# Fitting a nanobody to a polar site on a DM2 domain-containing protein

A surface rich in amides and charged side chains is already well served by water. To bind it, a protein must replace the hydrogen bonds it displaces and make use of what little nonpolar surface there is. A nanobody (VHH) faces this problem at a site on a bacterial DM2 domain-containing protein.

Target sequence: MAKTPTAAAAAPKTGGIHAPIQPSEDLAAIVGNDRLPRSEVIKKVWDYIKANNLQNPENKREIVADEKLKKIFGKDKVTMFEMNKHLAGHMKA

Starting nanobody: QVQLVESGGALVQPGGSLRLSCAASGFTFGIISMRWYRQAPGKEREWVAGIWISNGSTSYEDSVEGRFTISRDDARNTVYLQMNSLKPEDTAVYYCAALRRVSDDRLRLYWGQGTQVTVSS

Every verdict on binding here comes from evaluating a predicted structure, so structures and outcomes alike are computed, not measured. Numbering is sequential along each chain and follows no antibody scheme.

In the starting model, Arg35 of CDR1 and framework Trp47 meet target Asn52 and Asn53, while framework Glu44 pairs with target Lys68. CDR2 lies along the target loop from Asn53 to Glu58, and CDR3 reaches target Val64, Asp76 and Lys77. Each design is made from, and compared with, the best so far, called the incumbent.

## Design 1

Trp52Phe, Asn55Asp and Leu107Val probably impair predicted binding. In the incumbent, Trp52 rests against target Asn56 and Pro57, Asn55 against target Glu58, and Leu107 against target Val64 and Lys77. Two side chains shrink and an acid appears beside an acid. Any of these could be costly, but the variant cannot be placed reliably, so its contacts are unknown.

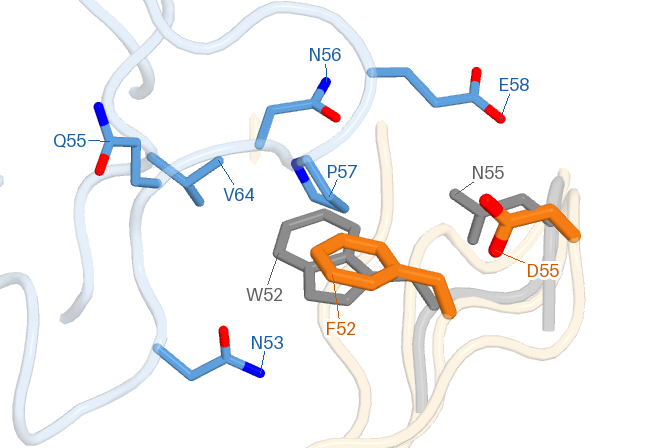
Trp52Phe and Asn55Asp are overlaid on the incumbent's pose near target Asn56, Pro57 and Glu58, with old side chains gray, new ones orange and target residues blue. Dashes in these pictures mark polar contacts in a single prediction; the description keeps to bonds found in a majority of the models.

## Design 2

Against the incumbent, Arg35Gln, Ser59His and Leu109His are predicted to give a poorer binder. Binder Arg35 donates hydrogen bonds to the backbone of target Asn52 and Asn53, and binder Ser59 also bonds to that Asn53. Leu109 in CDR3 has no steady partner. The new pose is uncertain, but a shorter, neutral glutamine may fail to replace arginine's bonds.

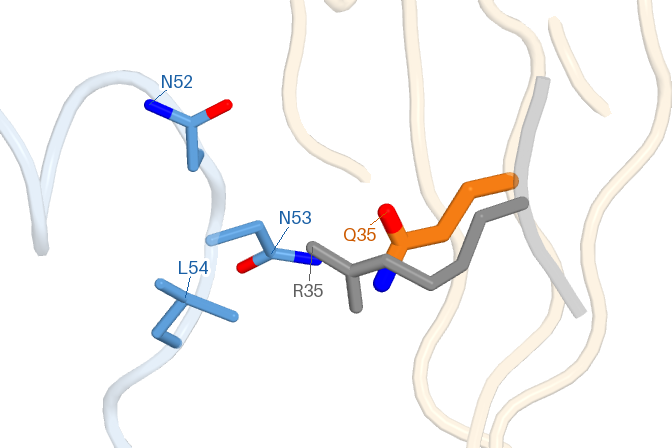
Arg35Gln is shown with target Asn52, Asn53 and Leu54.

## Design 3

With Arg35Ser, Asp104Gln and Leu107Asn, predicted binding deteriorates. Binder Asp104 only grazes target Lys77, so the likelier costs are losing arginine's reach and putting a polar amide against target Val64. No dependable pose confirms this.

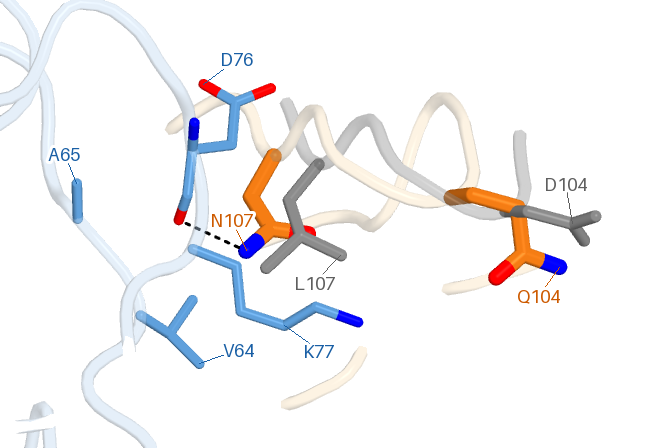
Leu107Asn and Asp104Gln appear near target Val64, Asp76 and Lys77.

## Design 4

On this prediction, Trp52Phe, Ser54Asp and Leu107Val would make binding weaker. Ser54 of CDR2 lightly touches target Glu58, which could repel an aspartate. The two shrinking mutations from Design 1 also recur, and the unresolved pose cannot separate these effects.

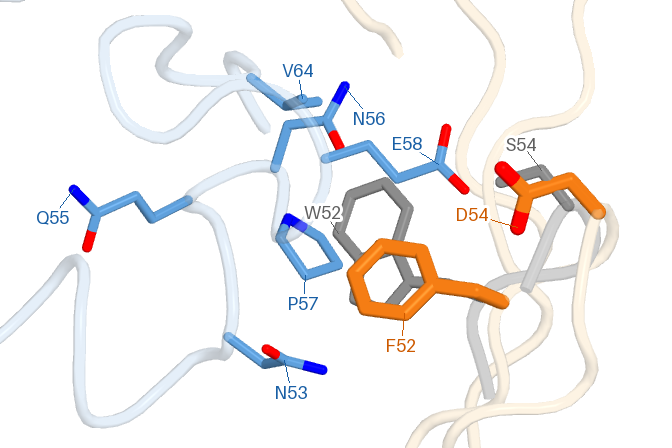
Trp52Phe and Ser54Asp are overlaid on the incumbent's pose near target Pro57 and Glu58.

## Design 5

Trp52Phe, Asn55Asp and Arg101Glu are expected to make the binder inferior to the incumbent. Arg101 of CDR3 lies near target Lys77, so reversing its charge looks helpful. Yet the variant finds no convincing placement, and any benefit may be hidden by the CDR2 mutations.

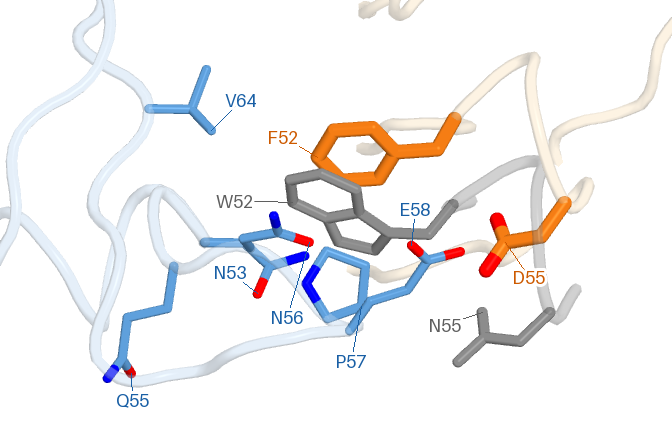
Trp52Phe and Asn55Asp are shown with target Asn56, Pro57 and Glu58.

## Design 6

For Asp105Glu, Arg106Lys and Leu107Asn, the prediction is a probable impairment. The first two preserve charge at CDR3 positions that only skim target Asp76. Although the new contacts are unknown, suspicion falls on losing leucine's nonpolar contact with target Val64 and Lys77.

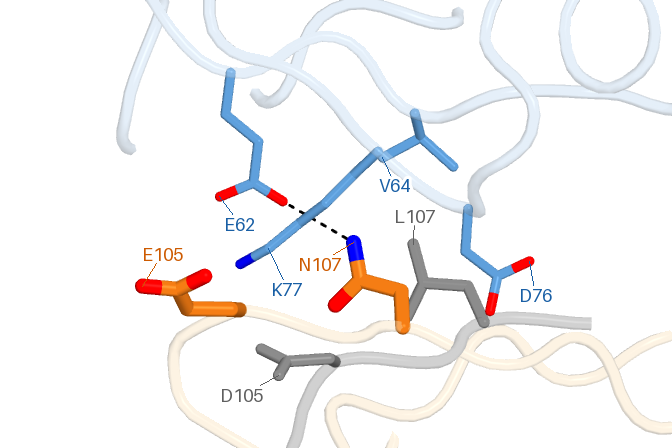
Leu107Asn and Asp105Glu appear with target Val64, Asp76 and Lys77.

## Design 7

Trp52Phe, Ser54Asp and Asp105Tyr are predicted to leave a poorer binder than the incumbent. The pose is again uncertain. Phenylalanine may cover target Asn56 and Pro57 less well than tryptophan, but it is accompanied here, as before, by a new acid near target Glu58. The starting nanobody remains the incumbent.

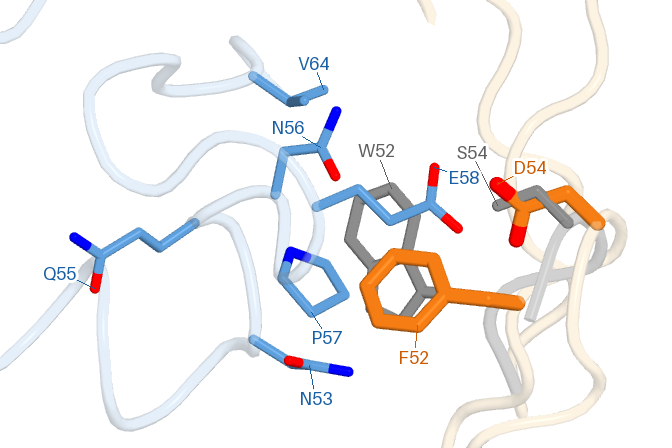
Trp52Phe and Ser54Asp are laid onto the incumbent's pose beside target Asn56, Pro57 and Glu58.

## Design 8

With Ser59Gly, Arg106Glu and Leu107Ile, predicted binding improves, and all three are carried forward. Their own contacts do not explain the gain. Gly59 gives up the hydrogen bond to target Asn53, and Glu106 brings a like charge near target Asp76. Ile107 still lies against target Val64 and Lys77, but lacks leucine's backbone hydrogen bond to that Asp76.

The benefit may come from neighbors settling differently. Binder Arg101 escapes the like charge of target Lys77 and forms a salt bridge with target Glu62, while binder Asp105 pairs with that lysine. Binder Trp52 and Ser54 now hydrogen-bond to target Asn53 and Glu58, respectively.

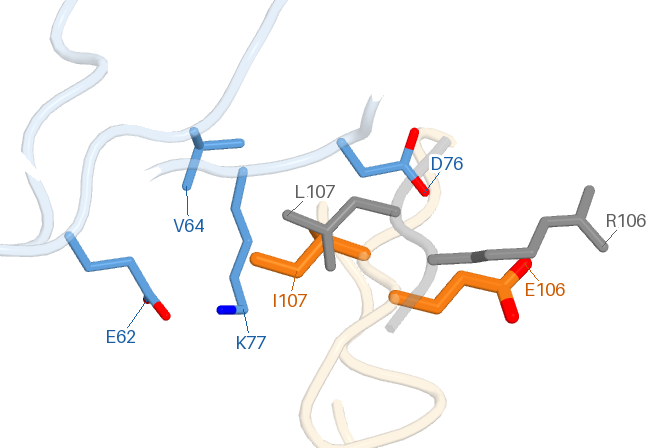
Leu107Ile and Arg106Glu are shown with target Glu62, Val64, Asp76 and Lys77.

## Design 9

On this prediction, Arg35Ile, Trp52Tyr and Gly59Tyr would make binding far weaker than in the new incumbent. All three positions border target Asn53. Isoleucine cannot supply arginine's hydrogen bonds, and the tyrosines may fit the loop poorly, though no reliable pose is available to check.

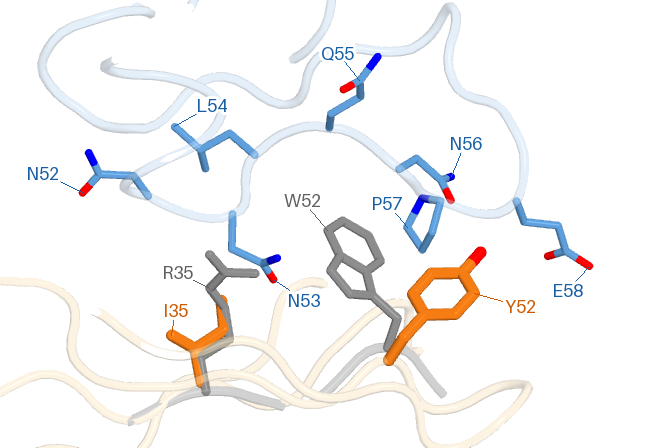
Trp52Tyr and Arg35Ile are overlaid on the incumbent's pose along target Asn52 to Glu58.

## Design 10

Asn55Asp, Glu106Gly and Ile107Val are expected to make the binder much inferior to the incumbent. Glycine removes a like charge near target Asp76 but may loosen CDR3, and valine offers target Val64 less surface. Binder Asn55 only brushes target Pro57. With the pose unsettled, the cause stays open.

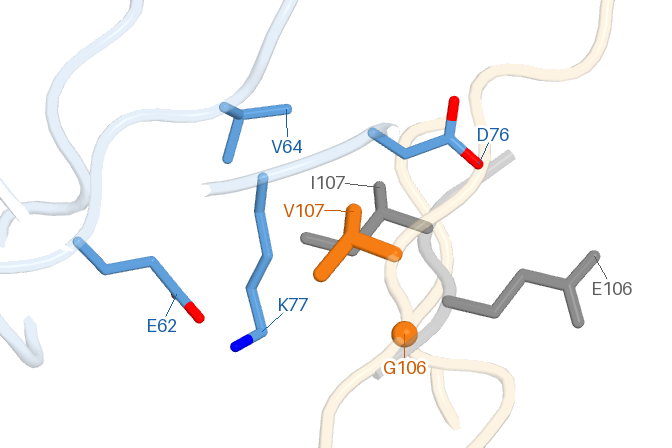
Ile107Val and Glu106Gly appear near target Val64, Asp76 and Lys77.

## Design 11

Ser54Lys, Ser57Ile and Arg101Phe bring a large predicted impairment. They replace the hydrogen-bond partner of target Glu58, enlarge a residue beside target Pro57, and remove the charge paired with target Glu62. The variant has no trustworthy pose, so a lysine near target Glu58 apparently does not compensate.

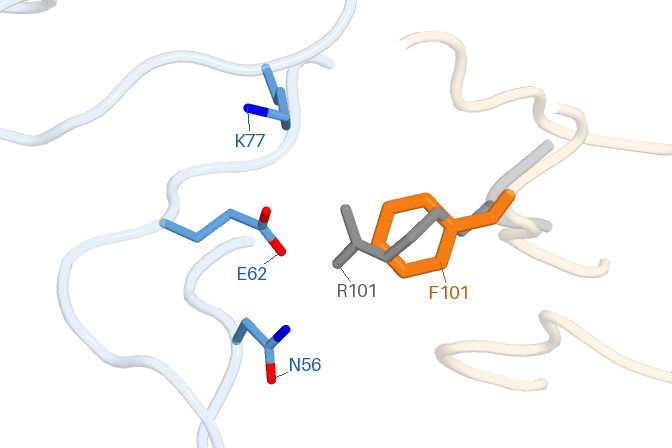
Arg101Phe is overlaid on the incumbent's pose near target Asn56, Glu62 and Lys77.

## Design 12

Against the incumbent, Trp52His, Arg101Tyr and Asp105Glu are predicted to give a far poorer binder. The incumbent's Trp52 spans target Asn53, Gln55, Asn56 and Pro57, probably too much for histidine's small ring. Tyrosine cannot keep the salt bridge to target Glu62. The resulting contacts are undetermined.

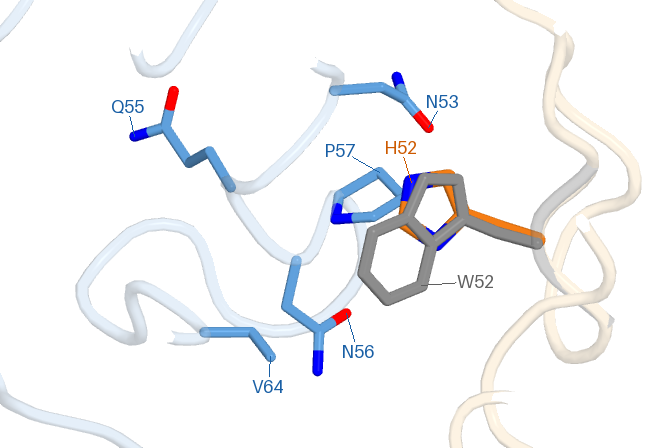
Trp52His is laid onto the incumbent's pose near target Asn53, Gln55, Asn56 and Pro57.

## Design 13

With Arg35Glu, Ser54Asn and Arg101Pro, predicted binding deteriorates sharply. No credible pose emerges. In the old one, glutamate would face the backbone carbonyls of target Asn52 and Asn53, which need donors. Proline would leave target Glu62 unpaired, and asparagine might disturb the bond to target Glu58.

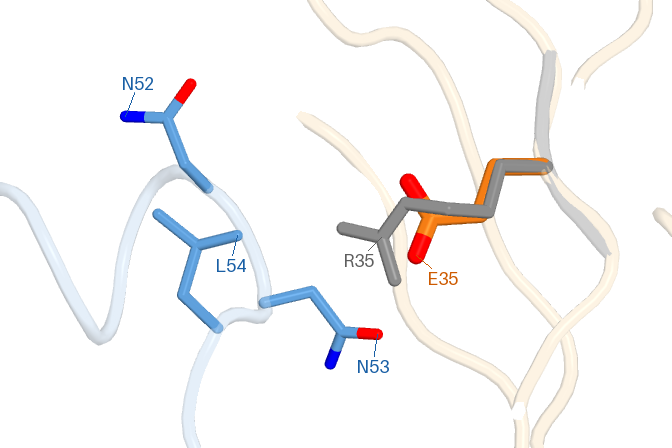
Arg35Glu is overlaid on the incumbent's pose beside target Asn52, Asn53 and Leu54.

## Design 14

On this prediction, Gly50Asn, Trp52Gln and Ser54Trp would make binding much weaker. CDR2 loses its broad central ring and gains bulk beside target Asn53 and Glu58. The placement is uncertain, but the result suggests that a tryptophan nearby is no ready substitute for binder Trp52.

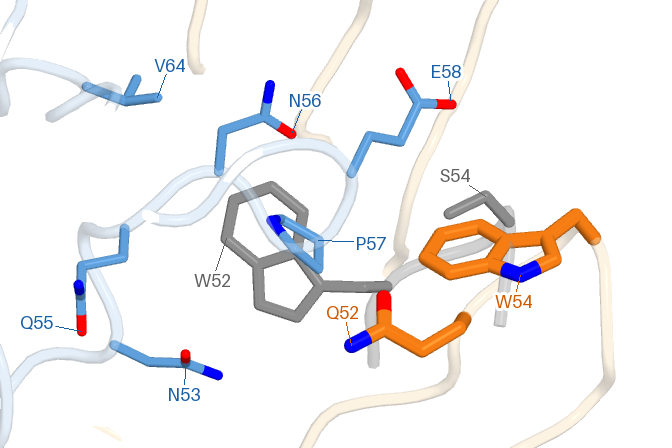
Trp52Gln and Ser54Trp are shown with target Asn53, Pro57 and Glu58.

## Design 15

Arg35Asn, Arg101Tyr and Asp104Thr are expected to make the binder far inferior to the incumbent. Binder Asp104 has only marginal contact with target Lys77. The arginines engage target Asn52, Asn53 and Glu62, so their loss is the more plausible cause, although the new pose is unresolved.

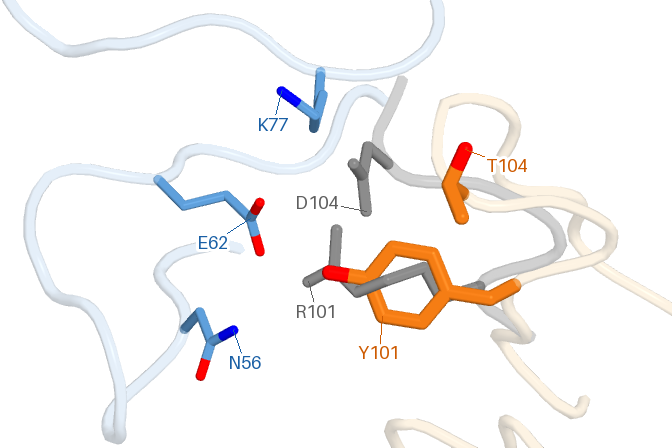
Arg101Tyr and Asp104Thr are overlaid on the incumbent's pose near target Glu62 and Lys77.

## Design 16

Ile53Leu, Arg108Lys and Leu109Phe bring a large predicted improvement, and all three are kept. None of the old residues has a steady target contact, nor does the new Leu53 in CDR2. In CDR3, however, Lys108 forms a salt bridge with target Asp76, and Phe109 lies against target Val64 and Asp66. Binder Arg35 also gains a hydrogen bond to target Asn53.

The aromatic ring plausibly extends the nonpolar cover around target Val64. Lysine keeps arginine's charge, so its new pairing presumably reflects geometry. No single mutation can be given the credit.

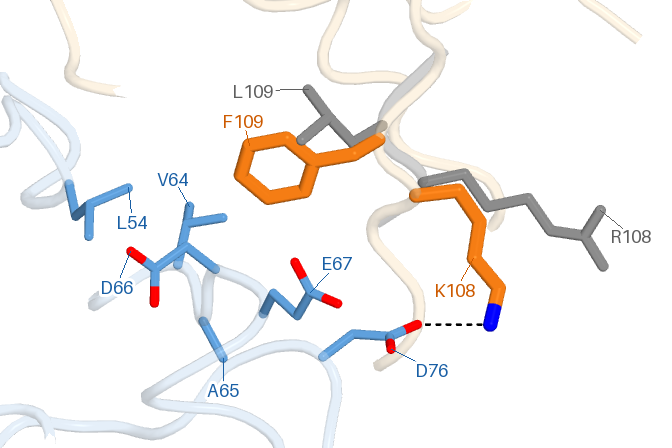
Leu109Phe and Arg108Lys are shown with target Val64, Asp66 and Asp76.

## What the target wants from a binder

Design 16 is the overall best and is predicted to bind far better than the start. It carries Ile53Leu, Ser59Gly, Arg106Glu, Leu107Ile, Arg108Lys and Leu109Phe.

Final nanobody: QVQLVESGGALVQPGGSLRLSCAASGFTFGIISMRWYRQAPGKEREWVAGIWLSNGSTGYEDSVEGRFTISRDDARNTVYLQMNSLKPEDTAVYYCAALRRVSDDEIKFYWGQGTQVTVSS

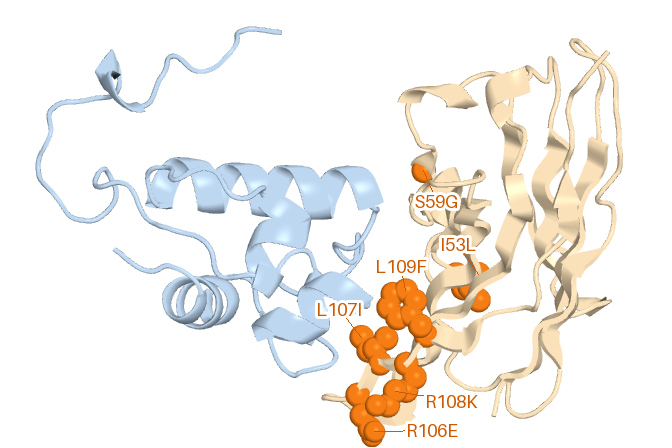
The final complex has the target in pale blue and the binder in pale orange, with side chains that differ from the start as orange spheres.

Along target Asn52 to Pro57, the predictions favor a long hydrogen-bond donor at binder Arg35 and a broad ring at binder Trp52, supported by the unvaried Trp47. Around target Val64, they favor a nonpolar cluster of binder Leu99, Ile107 and Phe109. Complementary charges complete the interface, with binder Glu44, Arg101 and Lys108 meeting target Lys68, Glu62 and Asp76, respectively.

The predictions disfavor designs that replace binder Arg35, Trp52 or Arg101, put aspartate at binder position 54 or 55 near target Glu58, or reduce binder position 107 to valine or asparagine. These preferences are inferred from grouped mutations, and a retained residue need not be helpful: binder Glu106 still sits near a like charge. On the whole, the models favor preserving the hydrogen bonds to the target's asparagines, covering its valine and pairing the surrounding charges.